# Fitting a nanobody to a Cro-like repressor

How can a binder cover a surface where small hydrophobic patches lie among charged side chains and exposed backbone? That is the problem at this site on a Cro-like repressor, where polar groups that lose contact with water need new partners. Every structure and binding change described here comes from computer prediction, not from an experiment.

Target sequence: MTIAPQTVPENLKHTLADLRVRKGWKQVDAAKEIGVTTRTLQSWEKNPDKIAAKYLTKISKVYNIPLEYISFAKTI

Starting nanobody: QVQLQESGGGLVQAGGSLRLSCAASGYTFSPNEMGWYRQAPGKEREFVAAISEYGNTDYADSVKGRFTISRDNAKNTVYLQMNSLKPEDTAVYYCAALVIRGGRLLLYWGQGTQVTVSS

Predicted complex (target, then binder):
Amino acid sequence: MTIAPQTVPENLKHTLADLRVRKGWKQVDAAKEIGVTTRTLQSWEKNPDKIAAKYLTKISKVYNIPLEYISFAKTI
Amino acid sequence: QVQLQESGGGLVQAGGSLRLSCAASGYTFSPNEMGWYRQAPGKEREFVAAISEYGNTDYADSVKGRFTISRDNAKNTVYLQMNSLKPEDTAVYYCAALVIRGGRLLLYWGQGTQVTVSS
Repeated sequence: MTIAPQTVPENLKHTLADLRVRKGWKQVDAAKEIGVTTRTLQSWEKNPDKIAAKYLTKISKVYNIPLEYISFAKTI
Repeated sequence: QVQLQESGGGLVQAGGSLRLSCAASGYTFSPNEMGWYRQAPGKEREFVAAISEYGNTDYADSVKGRFTISRDNAKNTVYLQMNSLKPEDTAVYYCAALVIRGGRLLLYWGQGTQVTVSS
């Protein structure tokens, strides 16, 4: 059973953009895999607080990483 | 810190109904979205249903028409009415709360409640 993400230090987490780049994907490719428009993914990478609950496990699955290791903090 | 406690799970025969509850406790906030996920043995956790603070709902295709999510903001509680249950619905059901704080999306999980649907 996975422990809640609040215990993982932020510096150990990966942003959505980092995960996409590690896969060698453009935003259009990642959006297709997640099942959203490219514009939606662009918005999420800039402002992750816009991500709806229905997509959280899909994102974890697509990038093959537990949710607690994904950073949902707004980037500068 | 925020704690989520699920209840209402159990053993039920196919075609039956169950109502799950998830109460939030701890330091006060109003989650932007609350929802349910489930995980069956040998499978990855999957989305079931969610409700926003404004009452907007969303459902996985596999449960539409059978499950209804509702929310009581005064009690910080979300409910999942599960009708026409099938053996395929057997899983541990996890409550989740999505909170936006300081430009971050924070995700809180409950410990889960077992739902077992027998034929």

Numbering runs sequentially along each chain and follows no antibody scheme. Each design is built on and compared with the template, the best design so far.

## CDR3 and the CDR1 contact

Does p.Glu33Thr/p.Gly103Arg/p.Tyr108Asp weaken the interaction? Binder Glu33 rests against target Ala53 and hydrogen-bonds to its backbone, Gly103 pairs backbones with target Lys74, and Tyr108 grazes target Gln6.

Yes, the predicted interaction is far weaker, with no reliable placement of the binder. No single substitution can be blamed.

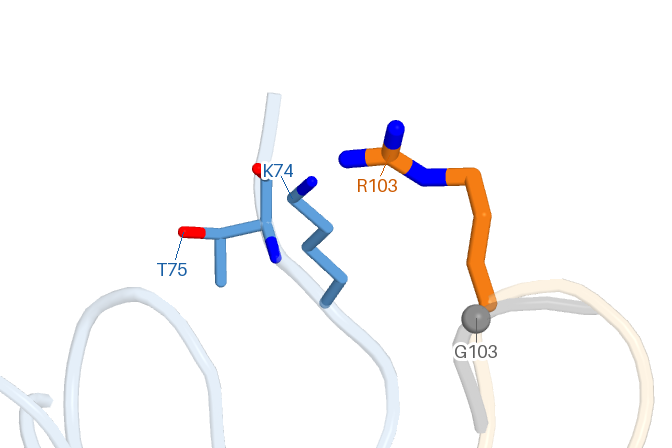
Binder p.Gly103Arg is laid onto the template's pose near target Lys74 and Thr75, with the old side chain gray, the new one orange and target residues blue. These views use one predicted model apiece and draw its polar contacts as dashes; the text goes by what most predictions agree on, which may be fewer bonds.

Is p.Ile100Gln/p.Arg104Tyr/p.Leu106Arg one to keep, cut or shrug at? In CDR3, Ile100 touches target Asp49, Arg104 salt-bridges to target Glu10 and touches Ala73, and Leu106 has no lasting contact.

Cut; predicted binding worsens greatly, and the complex becomes uncertain. Losing the salt bridge or nonpolar packing could contribute, but the effects cannot be separated.

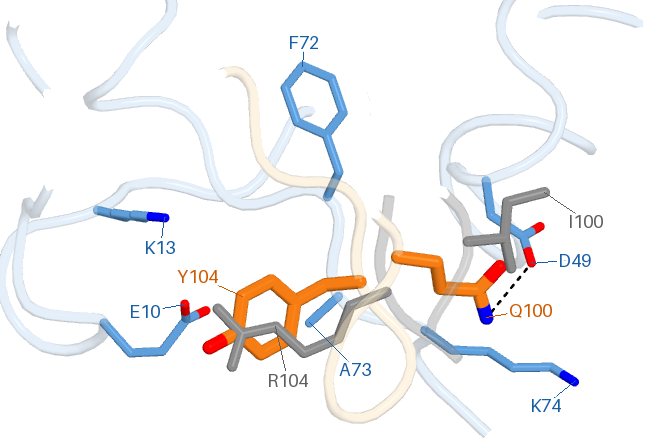
Binder p.Ile100Gln/p.Arg104Tyr appears with target Glu10, Asp49 and Ala73.

Does p.Gly103Asp alone raise binding? This is the glycine whose backbone bonds to that of target Lys74.

It doesn't; predicted binding falls sharply, and no dependable pose emerges. Both designs replacing Gly103 fare badly despite introducing opposite charges, so the loop may need glycine's small size or backbone freedom.

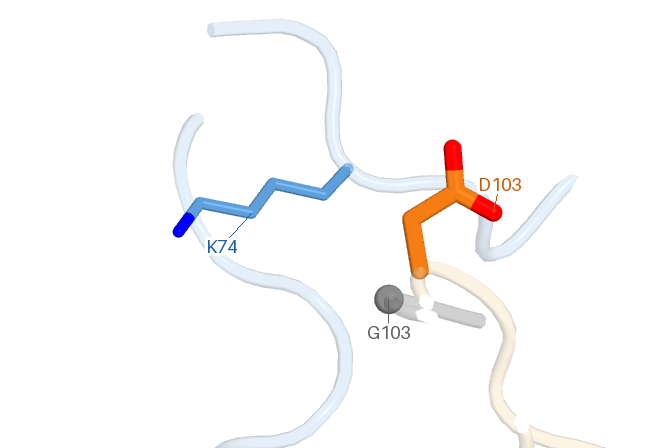
Binder p.Gly103Asp is shown beside target Lys74.

Does p.Leu107Ile make the association less stable? This CDR3 leucine lies against target Leu56.

No, the modelled association becomes more stable, and this design becomes the template. Ile107 reaches target Phe72 as well as Leu56, while framework Glu44 loses contact with target Lys61. Branching closer to the backbone probably suits this hydrophobic patch.

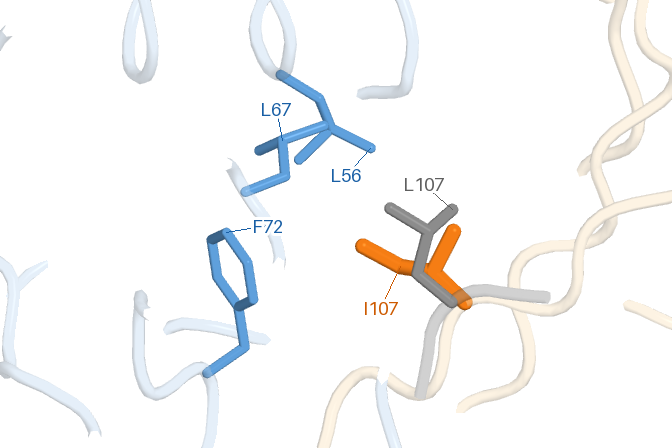
Binder p.Leu107Ile appears with target Leu56, Leu67 and Phe72.

Does p.Glu33Asp weaken the interaction? In CDR1, Glu33 touches target Ala53 and bonds to its backbone.

Yes, the predicted interaction weakens greatly, and the binder cannot be placed with confidence. Aspartate keeps the charge but is a carbon shorter, perhaps too short for a bond on which this template relies.

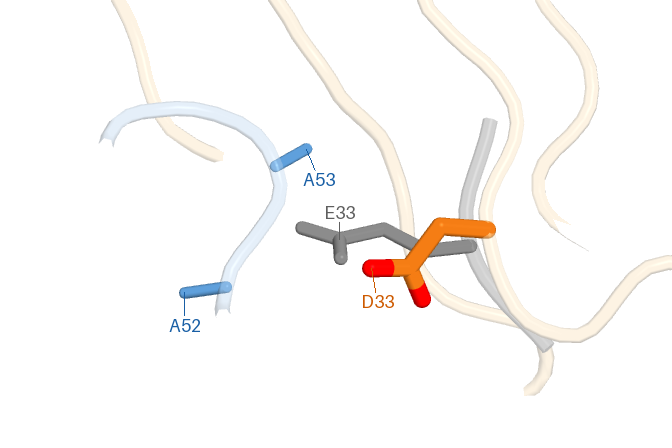
Binder p.Glu33Asp is shown near target Ala52 and Ala53.

## CDR1 and CDR2

After p.Asn32Arg, does the binder hold the target more or less avidly? Asn32, in CDR1, has no consistent target partner.

More avidly, the prediction suggests, and the template takes on Arg32. It hydrogen-bonds to the backbone of target Asp49 and Ile51, while framework Tyr94 parts from target Met1. Arginine's length probably brings its hydrogen-bond donors to carbonyls that asparagine cannot reach.

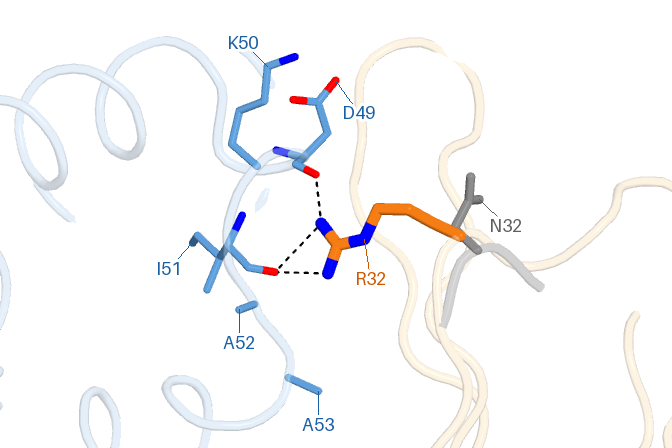
Binder p.Asn32Arg appears alongside target Asp49 through Ala53.

How does binding shift, if at all, with p.Arg32Glu, which replaces the arginine bonded to target Asp49 and Ile51?

Predicted binding shifts downward. Glu32 makes no lasting contact, although binder Glu44 again meets target Lys61. A likely reason is that a carboxylate cannot donate hydrogen bonds to carbonyls, and target Asp49 may also repel it.

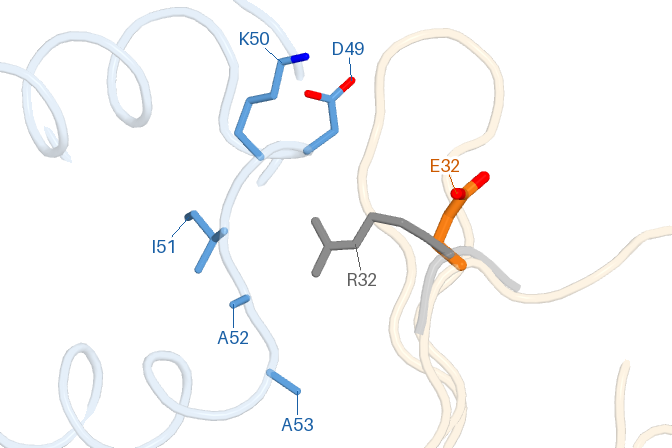
Binder p.Arg32Glu is drawn with target Asp49 through Ala53.

Does p.Asp58Tyr weaken the interaction? Asp58, in CDR2, sits against target Lys54 in a salt bridge.

Yes, the modelled interaction weakens. Tyr58 finds no steady partner, which suggests that aromatic bulk cannot stand in for the charge pairing.

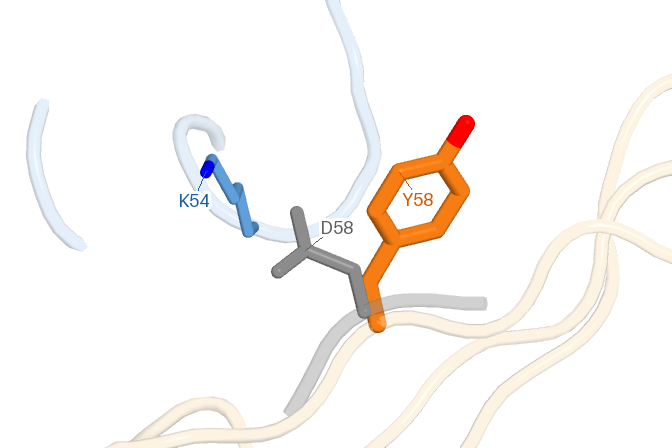
Binder p.Asp58Tyr is shown with target Lys54.

## The CDR3 tip

What is the call on p.Arg104Ser: keep, cut or indifferent? Binder Arg104 pairs with target Glu10 and leans on Ala73.

Keep; predicted binding improves, giving a new template. Ser104 still touches Ala73 and now hydrogen-bonds to the backbone of target Lys74, while binder Gly103 loses its own bond there. A short polar link may be worth more here than a flexible salt bridge.

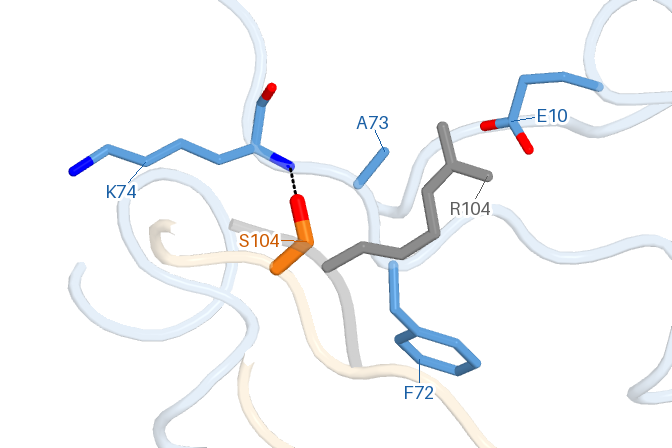
Binder p.Arg104Ser appears with target Glu10, Phe72, Ala73 and Lys74.

Does p.Ser104Pro raise binding? The serine touches target Ala73 and bonds to the Lys74 backbone.

It doesn't; it lowers predicted binding. Pro104 contacts target Phe72 and Ala73 but lacks the hydrogen bond, for which the added packing apparently cannot compensate.

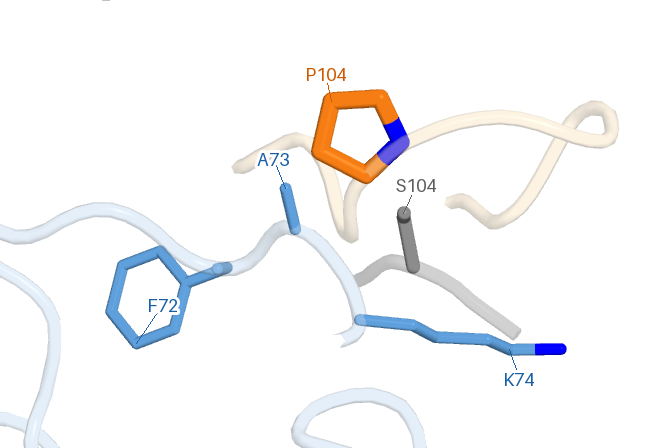
Binder p.Ser104Pro is drawn beside target Phe72, Ala73 and Lys74.

## Across the binding loops

Does p.Arg32Leu make the association less stable? Binder Arg32 bonds to the backbone at target Asp49 and Ile51.

Yes, the computed association is far less stable. Leu32 only brushes Asp49, supporting the idea that this position needs far-reaching donors more than bulk.

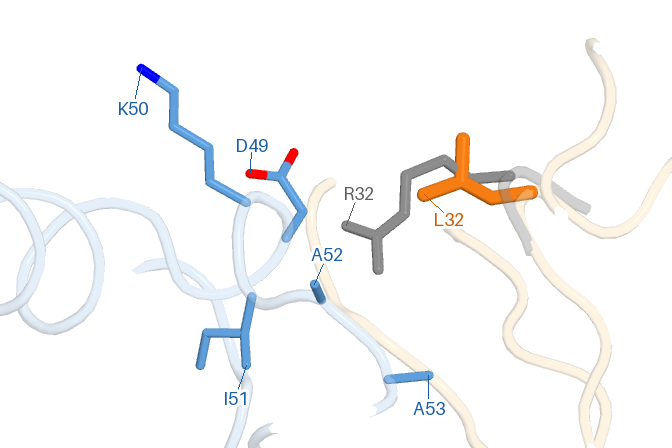
Binder p.Arg32Leu is shown with target Asp49 through Ala53.

After p.Glu33Asp/p.Asn56Ser/p.Val99Pro, is binding more or less avid? Binder Glu33 touches and bonds to target Ala53, whereas Asn56 in CDR2 and Val99 in CDR3 make no sustained contact.

Far less avid, by prediction, with no trustworthy pose. The shorter acid could be responsible, or proline could distort CDR3, but this design cannot distinguish the causes.

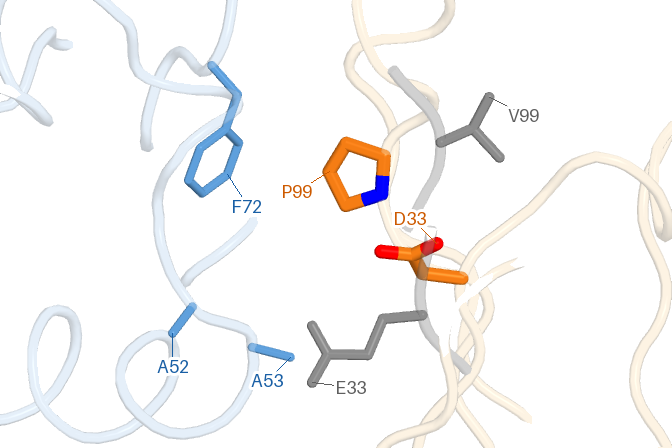
Binder p.Glu33Asp/p.Val99Pro appears with target Ala52, Ala53 and Phe72.

Does binding shift with p.Asn56Ser alone? Binder Asn56 has no regular contact with the target.

Predicted binding stays about the same, and the template keeps Asn56. Serine is equally unengaged, so the preceding loss more likely involves the other substitutions.

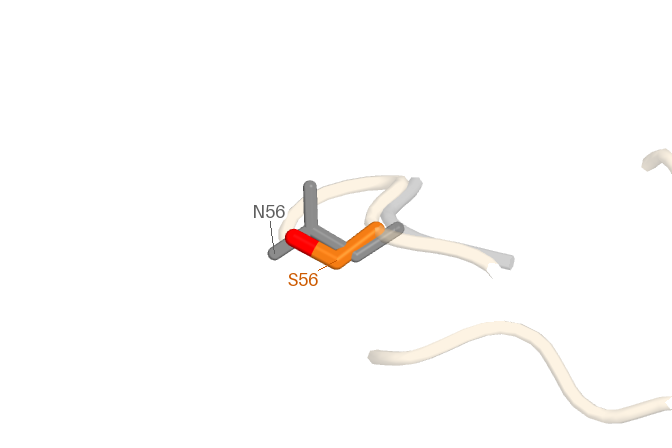
Binder p.Asn56Ser is shown with no target residue close enough to draw.

Does p.Ser30Arg/p.Glu33Asp/p.Ile100Val weaken the interaction? Ser30 in CDR1 lacks a stable partner, Glu33 touches and bonds to target Ala53, and Ile100 rests on target Asp49.

No, the predicted interaction tightens, and all three enter the template. Arg30 makes no lasting contact, Asp33 merely skims Ala53, and Val100 stays against Asp49. These contacts don't explain the gain, and no one substitution earns the credit. Aspartate at 33, damaging earlier, may be tolerated because of the changes around it.

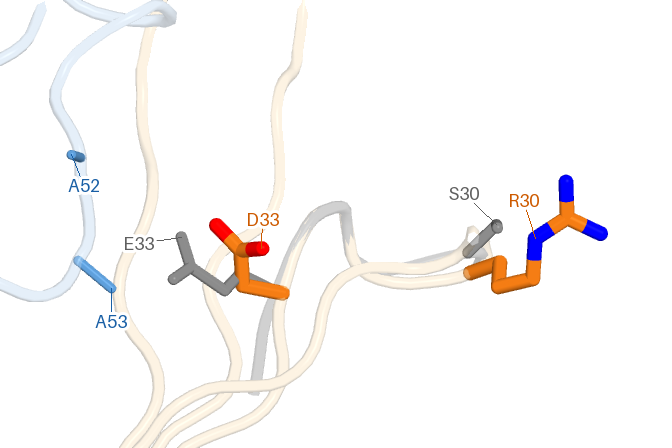
Binder p.Ser30Arg/p.Glu33Asp is drawn with target Ala52 and Ala53.

On this template, is p.Arg32Glu a keep, a cut or neither? Binder Arg32 still bonds to the backbone of target Asp49 and Ile51.

Cut; computed binding worsens greatly. Glu32 again fails to engage. The penalty may be larger now because binder position 33 no longer supplies a neighbouring hydrogen bond.

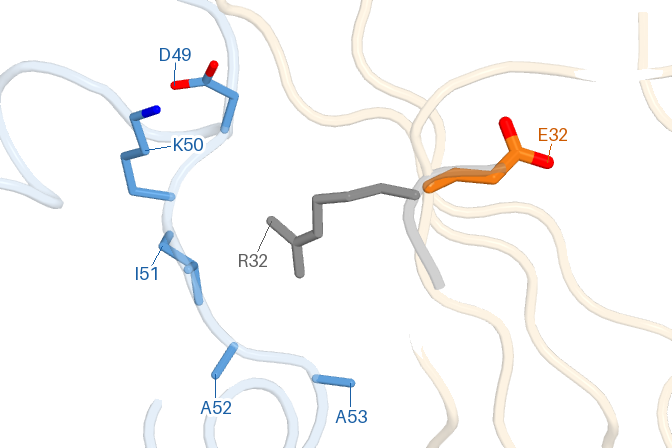
Binder p.Arg32Glu appears near target Asp49 through Ala53.

Does p.Leu105Ile raise binding? Leu105, in CDR3, pairs its backbone with that of target Phe72.

It doesn't; predicted binding drops, and Leu105 stays. Ile105 preserves the pairing and adds contact with target Pro48, Asp49 and Ile51, while framework Trp109 meets target Pro5. The contacts don't account for the loss, though branching next to the backbone might strain the loop.

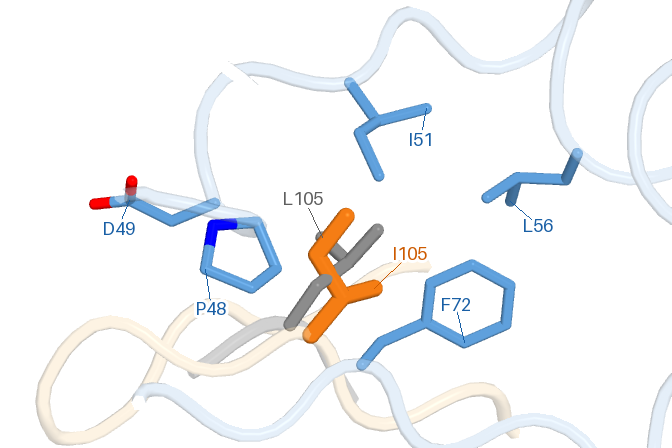
Binder p.Leu105Ile is shown among target Pro48, Asp49, Ile51, Leu56 and Phe72.

## The whole interface

Which design comes out best? It carries p.Ser30Arg/p.Asn32Arg/p.Glu33Asp/p.Ile100Val/p.Arg104Ser/p.Leu107Ile and is predicted to bind far better than the starting nanobody, with a confidently modelled interface.

Its sequence: QVQLQESGGGLVQAGGSLRLSCAASGYTFRPRDMGWYRQAPGKEREFVAAISEYGNTDYADSVKGRFTISRDNAKNTVYLQMNSLKPEDTAVYYCAALVVRGGSLLIYWGQGTQVTVSS

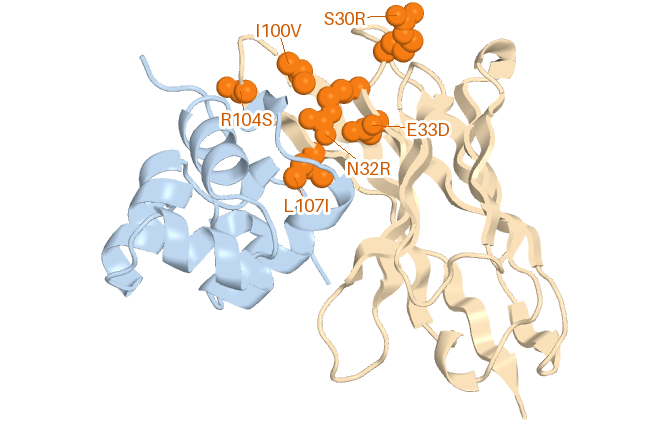
The whole final complex shows the target in pale blue and the binder in pale orange, with side chains that differ from the start as orange spheres.

What does this target want from a binder? The predictions favor hydrogen bonds to its exposed backbone: a long donor, Arg32, for target Asp49 and Ile51, and a small polar residue, Ser104, for target Lys74. In the final model, binder Tyr37 also bonds to the backbone of target Ala53, while binder Gly103 and Leu105 pair backbones with target Asp49 and Phe72, respectively.

They also favor an acid at binder position 58 opposite target Lys54, and isoleucine at 107 against target Leu56 and Phe72. Binder Phe47, Leu98 and Trp109 add nonpolar packing, though no design varies them.

The predictions argue against glutamate or leucine at binder position 32, tyrosine at 58, proline at 104, isoleucine at 105 and charged replacements for Gly103. Shortening Glu33 calls for caution, since its modelled effect depends on the rest of the binder.